Student: The target is ATP synthase subunit F from Bacillota, with this sequence: MRMFAVADEPDVLTGLRLSGIEGKLAADRKEAEVCVNEVEQNPQIAVLLITENCAAMIPETVKRLRLSSLNPLLVVIPGIAGSSRAKDSITGLIREAIGIKI

The starting minibinder is: GRYYVTIVVRRRRDDDDDDDERFDVYLILRSARGPIILFEATLPDSRAEILLQALGEARDPRVAEAVIRLLREARGGEATVSYEVN

This is the structural model for those sequences.
Amino acid sequence: MRMFAVADEPDVLTGLRLSGIEGKLAADRKEAEVCVNEVEQNPQIAVLLITENCAAMIPETVKRLRLSSLNPLLVVIPGIAGSSRAKDSITGLIREAIGIKI
Amino acid sequence: GRYYVTIVVRRRRDDDDDDDERFDVYLILRSARGPIILFEATLPDSRAEILLQALGEARDPRVAEAVIRLLREARGGEATVSYEVN
């Protein structure tokens, strides 16, 4: 079982790759559709991560994937700008769970 | 510098007492500059299991075992694993 990411921001892909998750950059609707089609054709990919912006480029494809229970599991992820509000709430979870004092 | 990956699985509290058991799954990249949420997903049990199996298989075997156990451990509320990368 593998994961694959489709993102519109290189820094999102860099962070995911540091975490062991491969992916591809998609700058527009055409590239996003190509990437998603390639993921769908690969049975080893069980989870597709897609940024909110990429998902917004291909709304019909995203709707179809959300309705399918046996395609890759679709997970819509935030871009860099979208993650800033959750930072403060996650700091508390991290501190409690791993014992690192901030 | 050094990077750490943290995976948090938290059982979602529902105010209306739904029978649907859902889980929040966070993938967090940490460094000296602070944490960044790489993704956040809220999923029912069966889909959270698929996500965690995939997250675990992208890792070395010891990490994979710990990641797969997170869902079971999160039934008590919350479970976390952290490991260094690079």
């Amino acid at each position: 079982m593998r994961m694959f990411a489709v993102a519109d921001e290189p820094d999102v892909l860099t962070g995911l790759r540091l975490s062991g998750i491969e992916g591809k950059l998609a700058a527009d609707r055409k590239e996003a559709e190509v990437c998603v089609n390639e993921v769908e054709q690969n049975p080893q990919i069980a989870v597709l991560l897609i940024t909110e912006n990429c998902a917004a480029m291909i709304p019909e494809t995203v709707k179809r994937l959300r309705l399918s229970s046996l395609n890759p599991l679709l997970v819509v992820i935030p871009g860099i700008a979208g993650s800033s509000r959750a930072k403060d709430s996650i700091t508390g979870l991290i501190r409690e769970a791993i014992g690192i004092k901030i | 510098g050094r990077y750490y990956v943290t995976i948090v699985v938290r059982r979602r509290r529902d105010d209306d007492d739904d029978d649907d058991e859902r889980f929040d799954v966070y993938l967090i990249l940490r460094s000296a500059r602070g944490p960044i949420i790489l993704f956040e997903a809220t999923l029912p049990d069966s889909r959270a299991e698929i996500l965690l199996q995939a997250l675990g298989e992208a890792r070395d075997p010891r990490v994979a075992e710990a990641v797969i156990r997170l869902l079971r451990e999160a039934r008590g509320g919350e479970a976390t694993v952290s490991y260094e990368v690079n």

Where do they meet?

Tutor: The binder's strands lie against target helices carrying G15, L16, L18, S19, I90 and I94. Its third strand and first helix cover the target's strand residues M3, V47, L49, L73 and I77. All structures here are computed, and effects on binding are inferred from them rather than measured.

Student: With the start as our reference, what does V5→A + R30→V + E78→Q do to the binder?

Tutor: V5 rests on target S19, R30 on target I94, and E78 sits near the like-charged target E96. The variant is predicted to destabilize the complex greatly. The pose shifts, and all the new side chains only graze the target. Lost packing may outweigh any relief of repulsion.

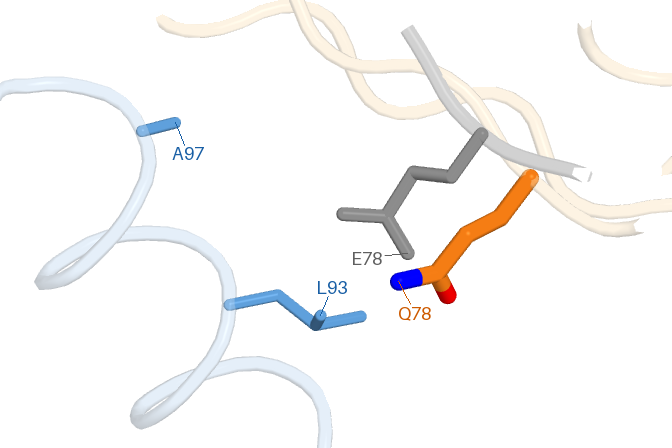
E78→Q near target L93 and A97, with the old side chain gray, the new one orange and target residues blue. Each close-up shows one of several predicted models, with close polar atoms joined by dashes; only those that persist from model to model count as bonds in the text.

Student: And R10→A + Y26→M + E40→P?

Tutor: Y26 lies against target I90, while R10 and E40 brush target L93 and V76. The predicted effect is strongly negative, and no reliable pose emerges. Proline may disrupt the third strand, since it lacks a backbone NH, but its effect is not isolated.

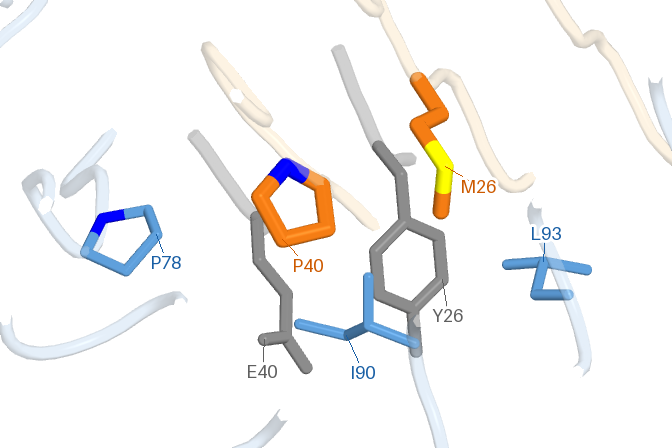
E40→P and Y26→M with target P78, I90 and L93.

Student: What about P35→I + E78→I + T80→V?

Tutor: P35 touches target I94, T80 touches target A97, and E78 neighbors target E96. Predicted binding is essentially unchanged. I78 nestles against target L93, A97 and I100, and V80 keeps its partner, but I35 makes only glancing contact. Gains and losses may cancel.

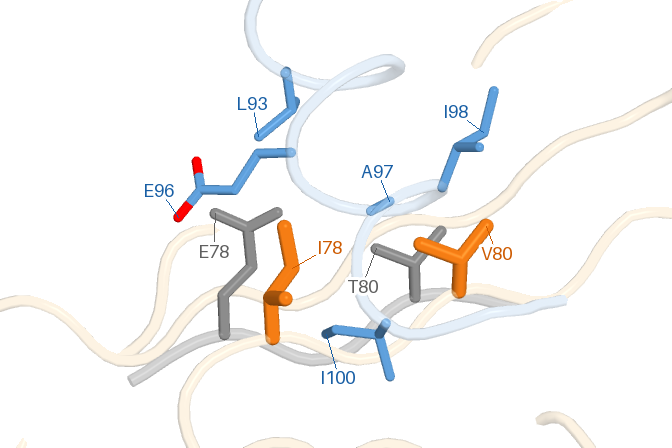
E78→I and T80→V with target L93, E96, A97 and I100.

Student: How does E40→Y + A54→F + A58→N fare?

Tutor: A54 sits on target M3 and V47; E40 and A58 skim target V76 and G20. This is expected to reduce affinity sharply. Y40 reaches target P78 and A86, and F54 adds target M1 and A46, yet binder L43 and Q53 lose their contacts. The rings may wedge the first helix out of place.

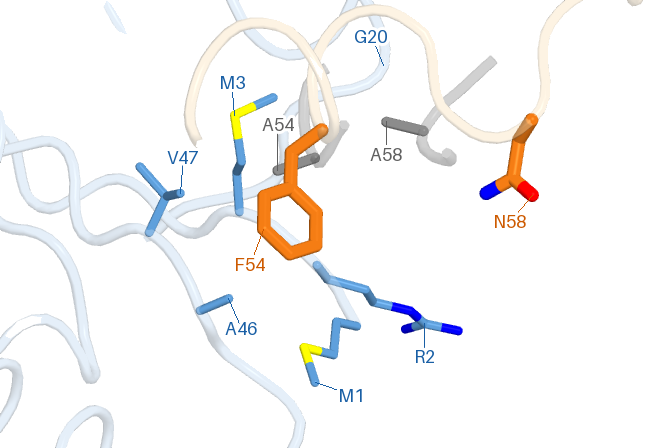
A54→F and A58→N with target M1, M3, G20, A46 and V47.

Student: What happens with R13→E + R47→Q + E78→I?

Tutor: R13 has no lasting target contact, R47 leans on target L73, and E78 is close to target E96. Predicted binding is improved, and this becomes the reference. Q47 stays on target L73, E13 remains free, and I78 meets target A97. Replacing a repelled acid with a hydrophobic group plausibly helps, though E78→I brought no net gain in its earlier combination.

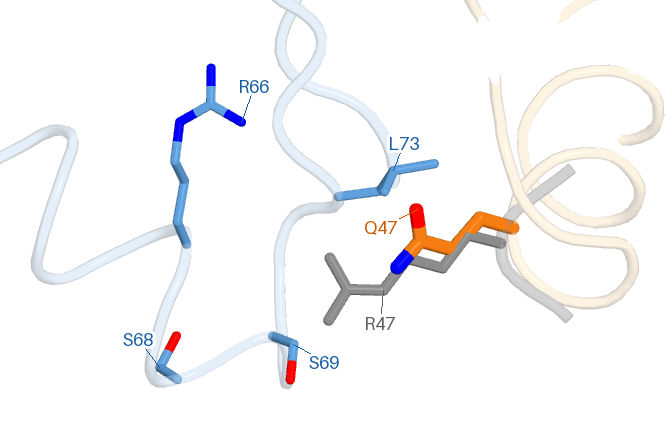
R47→Q with target R66, S68, S69 and L73.

Student: From there, R30→I + L38→F + L51→A?

Tutor: R30 now has no steady partner, L38 covers target G15 and L16, and L51 covers target V47. The complex is predicted to be much less stable. F38 extends to target V12, but I30 and A51 hardly reach the target, and binder F39 leaves target I77. Alanine may leave a hollow at 51.

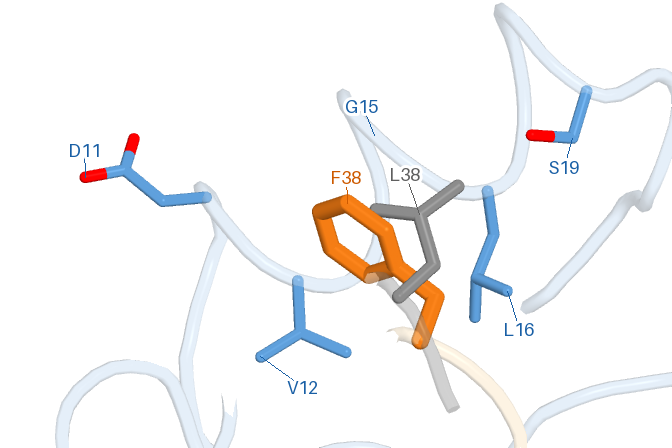
L38→F with target V12, G15 and L16.

Student: And T6→D + F39→I + L51→F?

Tutor: T6 grazes target I94, F39 lies on target L49 and I77, and L51 on target V47. These mutations are predicted to stabilize the complex and are carried forward. D6 contacts target I94, I39 keeps the same partners, and F51 spans target M3, V47 and V75. Moving the ring from 39 to 51 may fill this nonpolar face better, though no mutation is tested alone.

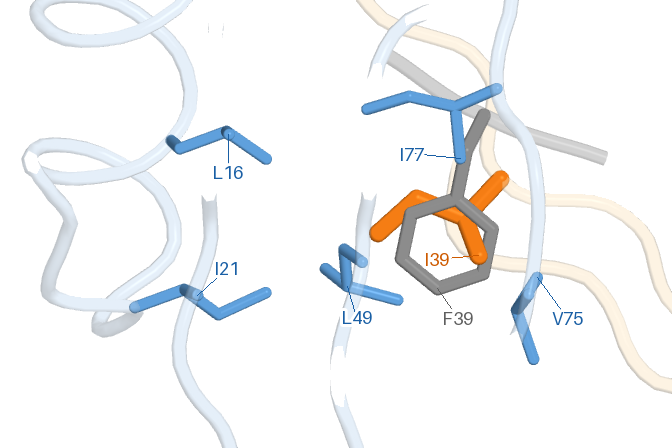
F39→I with target L16, I21, L49, V75 and I77.

Student: What does I37→F + E57→L + A58→Y do?

Tutor: I37 now rests on target V12 and G15, E57 on target M1, and A58 just reaches target G20. Predicted binding is greatly reduced. F37 touches target V12 and L16, L57 keeps target M1, and Y58 finds target R2. However, binder L38, I39 and A41 lose packing, so the added bulk may unseat the third strand.

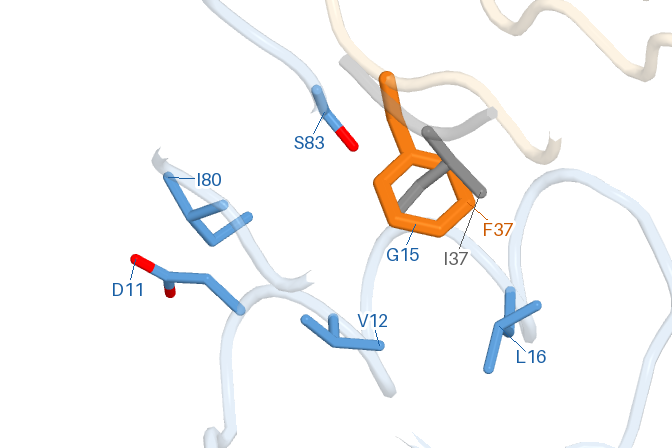
I37→F with target V12, G15, L16 and S83.

Student: How about E13→D alone?

Tutor: E13 sits in a loop with no stable target contact. The predicted effect is neutral. D13 also stays clear and keeps the charge. Contacts around binder I37 rearrange anyway, suggesting some play in that region.

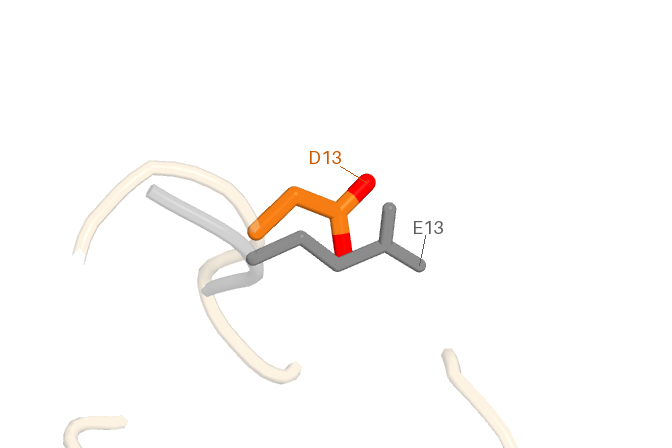
E13→D, with the old binder laid onto the new pose and no target residue close enough to draw.

Student: And E40→W + L55→F + E57→D?

Tutor: E40 skims target V75 and V76, L55 touches target M3, and E57 target M1. The variant is expected to reduce affinity. W40 lies on target P78 and A86, F55 adds target I21, and D57 hydrogen-bonds to target M1's backbone. Binder D6, L27 and I37 lose contacts, perhaps the price of accommodating the rings.

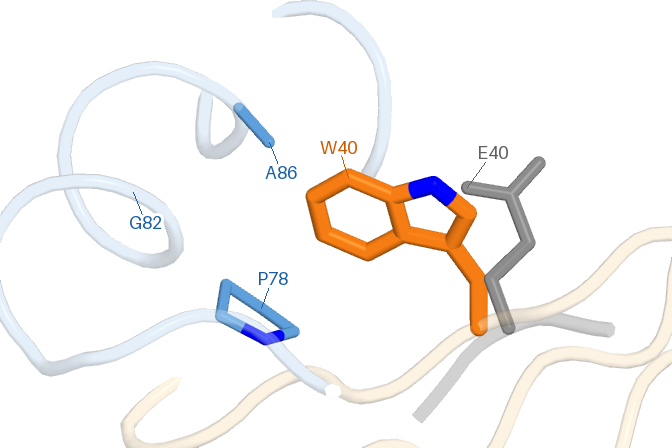
E40→W with target P78, G82 and A86.

Student: What about L27→E?

Tutor: L27, on the second strand, presses against target S19. The predicted effect is severely negative, with no dependable pose. This mutation stands alone, and a likely explanation is the cost of burying a charge where a nonpolar side chain fits.

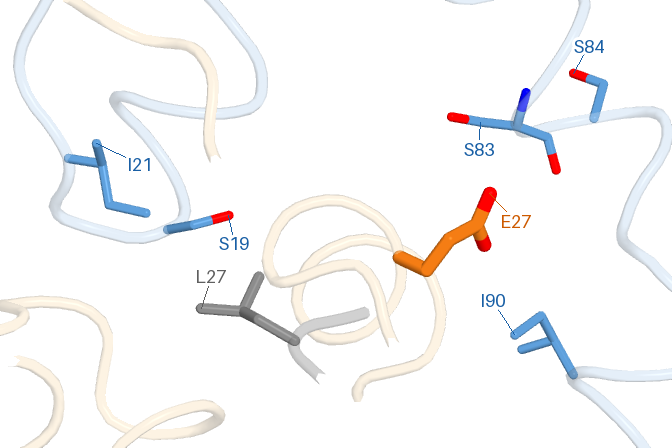
L27→E laid onto the earlier design's pose, with target S19, I21 and I90.

Student: How does R10→Q + Y26→W + R33→L compare?

Tutor: R10 brushes target L93 and E96, Y26 lies on target L93, and R33 forms a backbone hydrogen bond with target K87. Predicted binding stays about level. W26 covers target I90 and L93, Q10 remains peripheral, and L33 loses contact. A larger ring seems acceptable at 26.

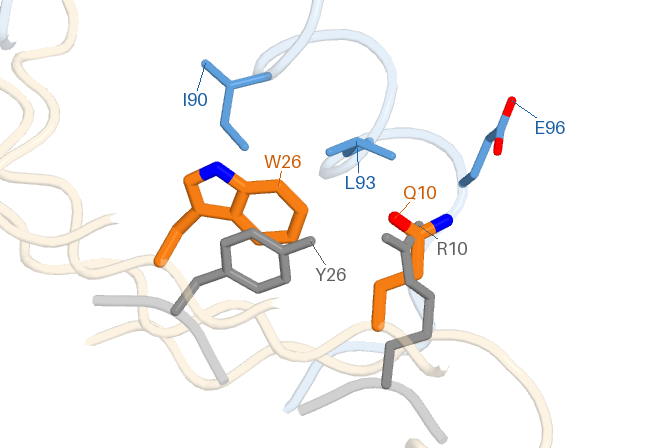
Y26→W and R10→Q with target I90, L93 and E96.

Student: And V5→S + I37→S + R59→Y?

Tutor: V5 touches target S19, R59 hydrogen-bonds to that residue's backbone, and I37 covers target V12 and G15. Little change in affinity is expected. S5 hydrogen-bonds to target S19 and Y59 leans on it. S37 makes scant contact, but binder L38 moves onto target G15 and L16, possibly compensating.

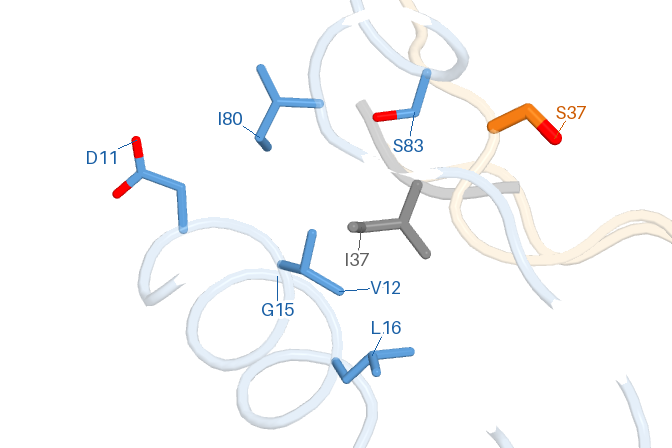
I37→S with target V12, G15, L16 and S83.

Student: What does I37→V do by itself?

Tutor: Starting again from I37 on target V12 and G15, the predicted effect is negligible. V37 forms backbone hydrogen bonds with target S83, while binder L38 trades target S83 for target G15 and L16. These neighbors appear able to exchange roles.

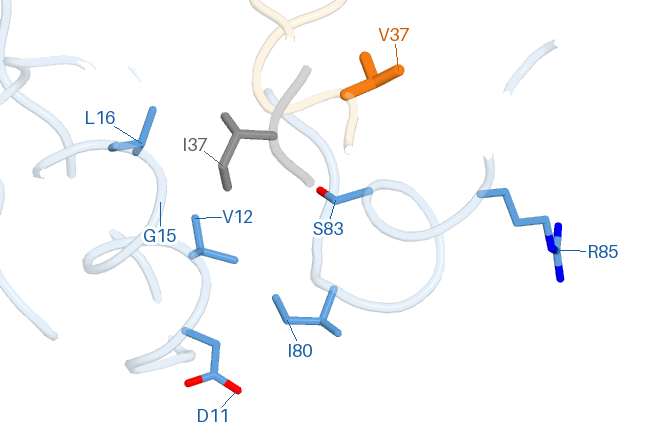
I37→V with target V12, G15, L16 and S83.

Student: What about E57→D + E73→S + V85→Q?

Tutor: E57 contacts target M1, E73 has no steady partner, and V85 rests on target L18. Predicted binding is about the same. D57 adds a hydrogen bond to target M1's backbone, S73 stays free, and Q85 loosens from target L18. These edge positions seem tolerant.

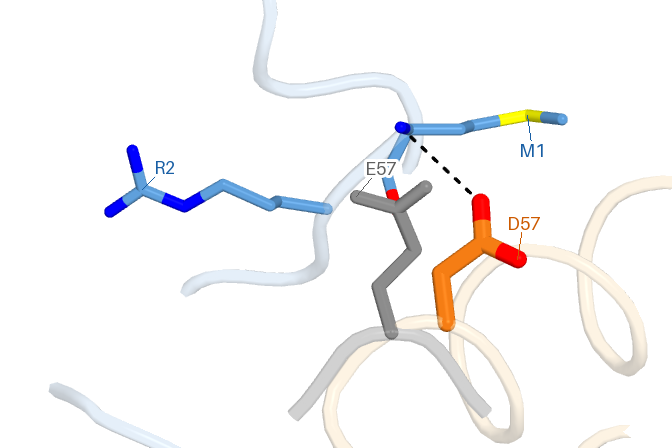
E57→D with target M1 and R2.

Student: And L27→M?

Tutor: L27 sits against target S19. The mutation is expected to enhance affinity, and it joins the reference. M27 keeps that contact, while binder L70 and E73 gain target I100 and binder I78 pairs backbones with target I98. Flexible, uncharged methionine may ease the fit, though the local contacts do not explain those distant gains.

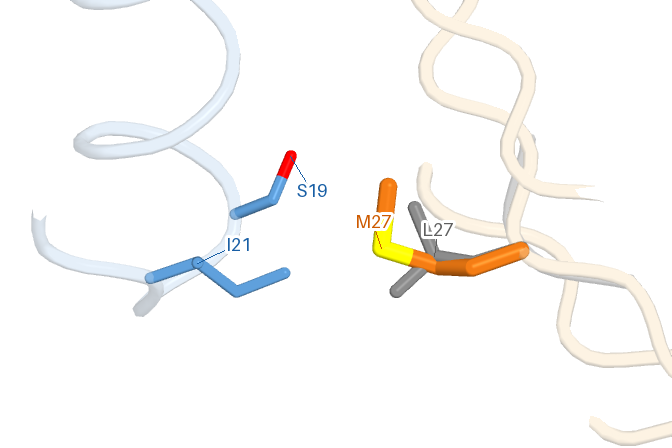
L27→M with target S19 and I21.

Student: How does Y3→M + R10→M + Y26→I do?

Tutor: Y3 lies on target L18, Y26 on target L93, and R10 grazes that same leucine. The variant is predicted to destabilize the complex. M3 keeps target L18 and M10 settles on target L93, but I26 turns to target R85, and binder V5 and L29 lose contacts. Removing the rings may loosen the sheet's fit.

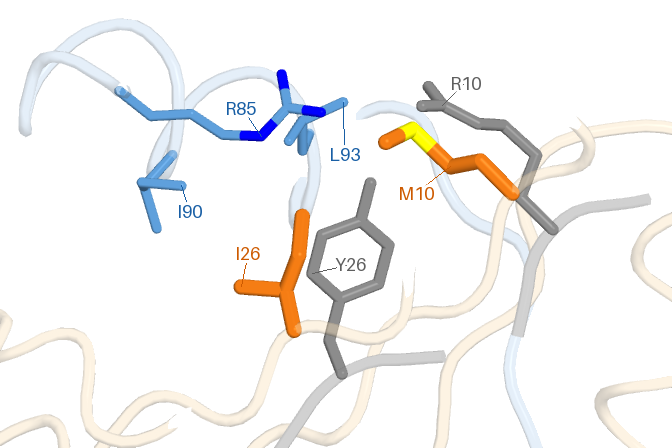
Y26→I and R10→M with target R85, I90 and L93.

Student: And V5→L + Y26→L + L29→I?

Tutor: V5 touches target S19, Y26 target L93, and L29 target G15 and L18. Predicted binding falls steeply. L5 and L26 make only faint contact, I29 shifts to target L16 and S19, and binder M27 leaves target S19. The reshaped side chains probably seat the sheet differently against the helices.

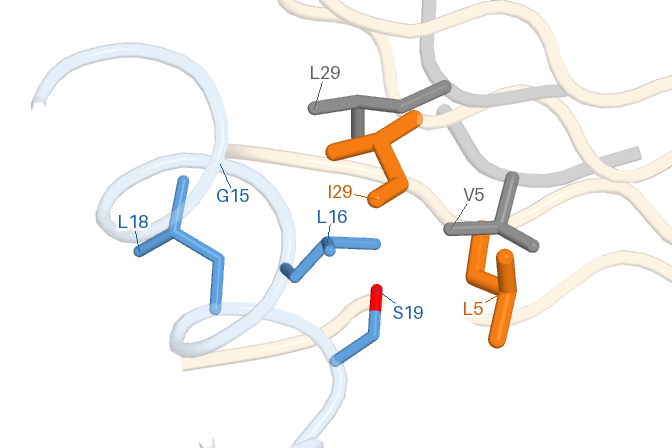
L29→I and V5→L with target G15, L16, L18 and S19.

Student: What about R62→M + I78→V + Y83→L?

Tutor: R62 skims target I102, Y83 lies on it, and I78 touches target L93 and A97 while pairing backbones with target I98. No real change in stability is predicted. V78 loses target L93 but keeps the rest. M62 gains on target I102 as L83 retreats, perhaps an even trade.

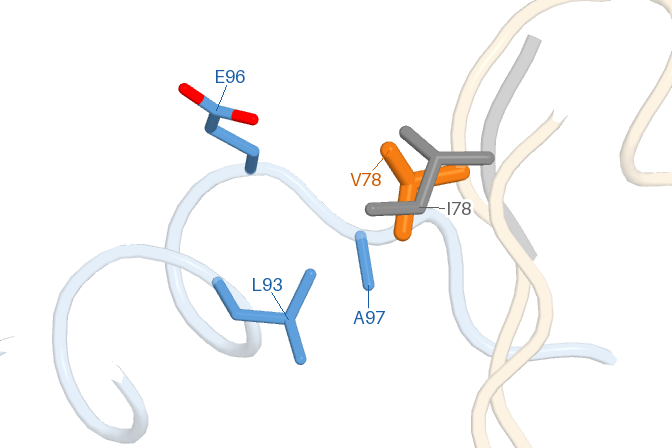
I78→V with target L93, E96 and A97.

Student: Which design comes out best overall?

Tutor: The reference carrying T6→D + R13→E + L27→M + F39→I + R47→Q + L51→F + E78→I. Its modelled interface is confident, and its predicted binding is far better than the start's. Its sequence is: GRYYVDIVVRRREDDDDDDDERFDVYMILRSARGPIILIEATLPDSQAEIFLQALGEARDPRVAEAVIRLLREARGGIATVSYEVN

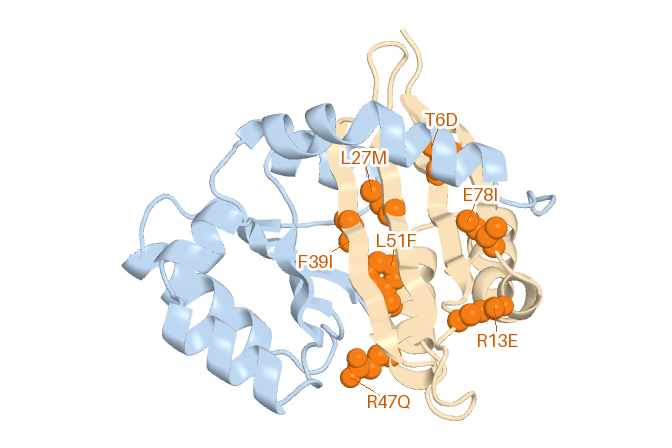
The whole final complex, target pale blue and binder pale orange, with side chains that differ from the start as orange spheres.

Student: So what does this target want from a binder?

Tutor: The predictions favor closely fitted, mostly nonpolar surfaces. The clearest evidence is at binder position 27, beside target S19, where methionine beats leucine and glutamate is strongly disfavored.

Less certainly, since these mutations come in groups, they favor binder I39 and F51 over the target's strands, an aromatic residue at 26 near target I90 and L93, and isoleucine or valine at 78, whose strand pairs with the target's tail. Binder L29 and L38 hold the target's helices, while 13 and 37 tolerate conservative mutations.

The predictions argue for caution with proline at 40, alanine at 51, and large rings at 37, 38, 40, 54, 55 or 58. Such rings often gain local contacts while the rest of the interface loses its fit.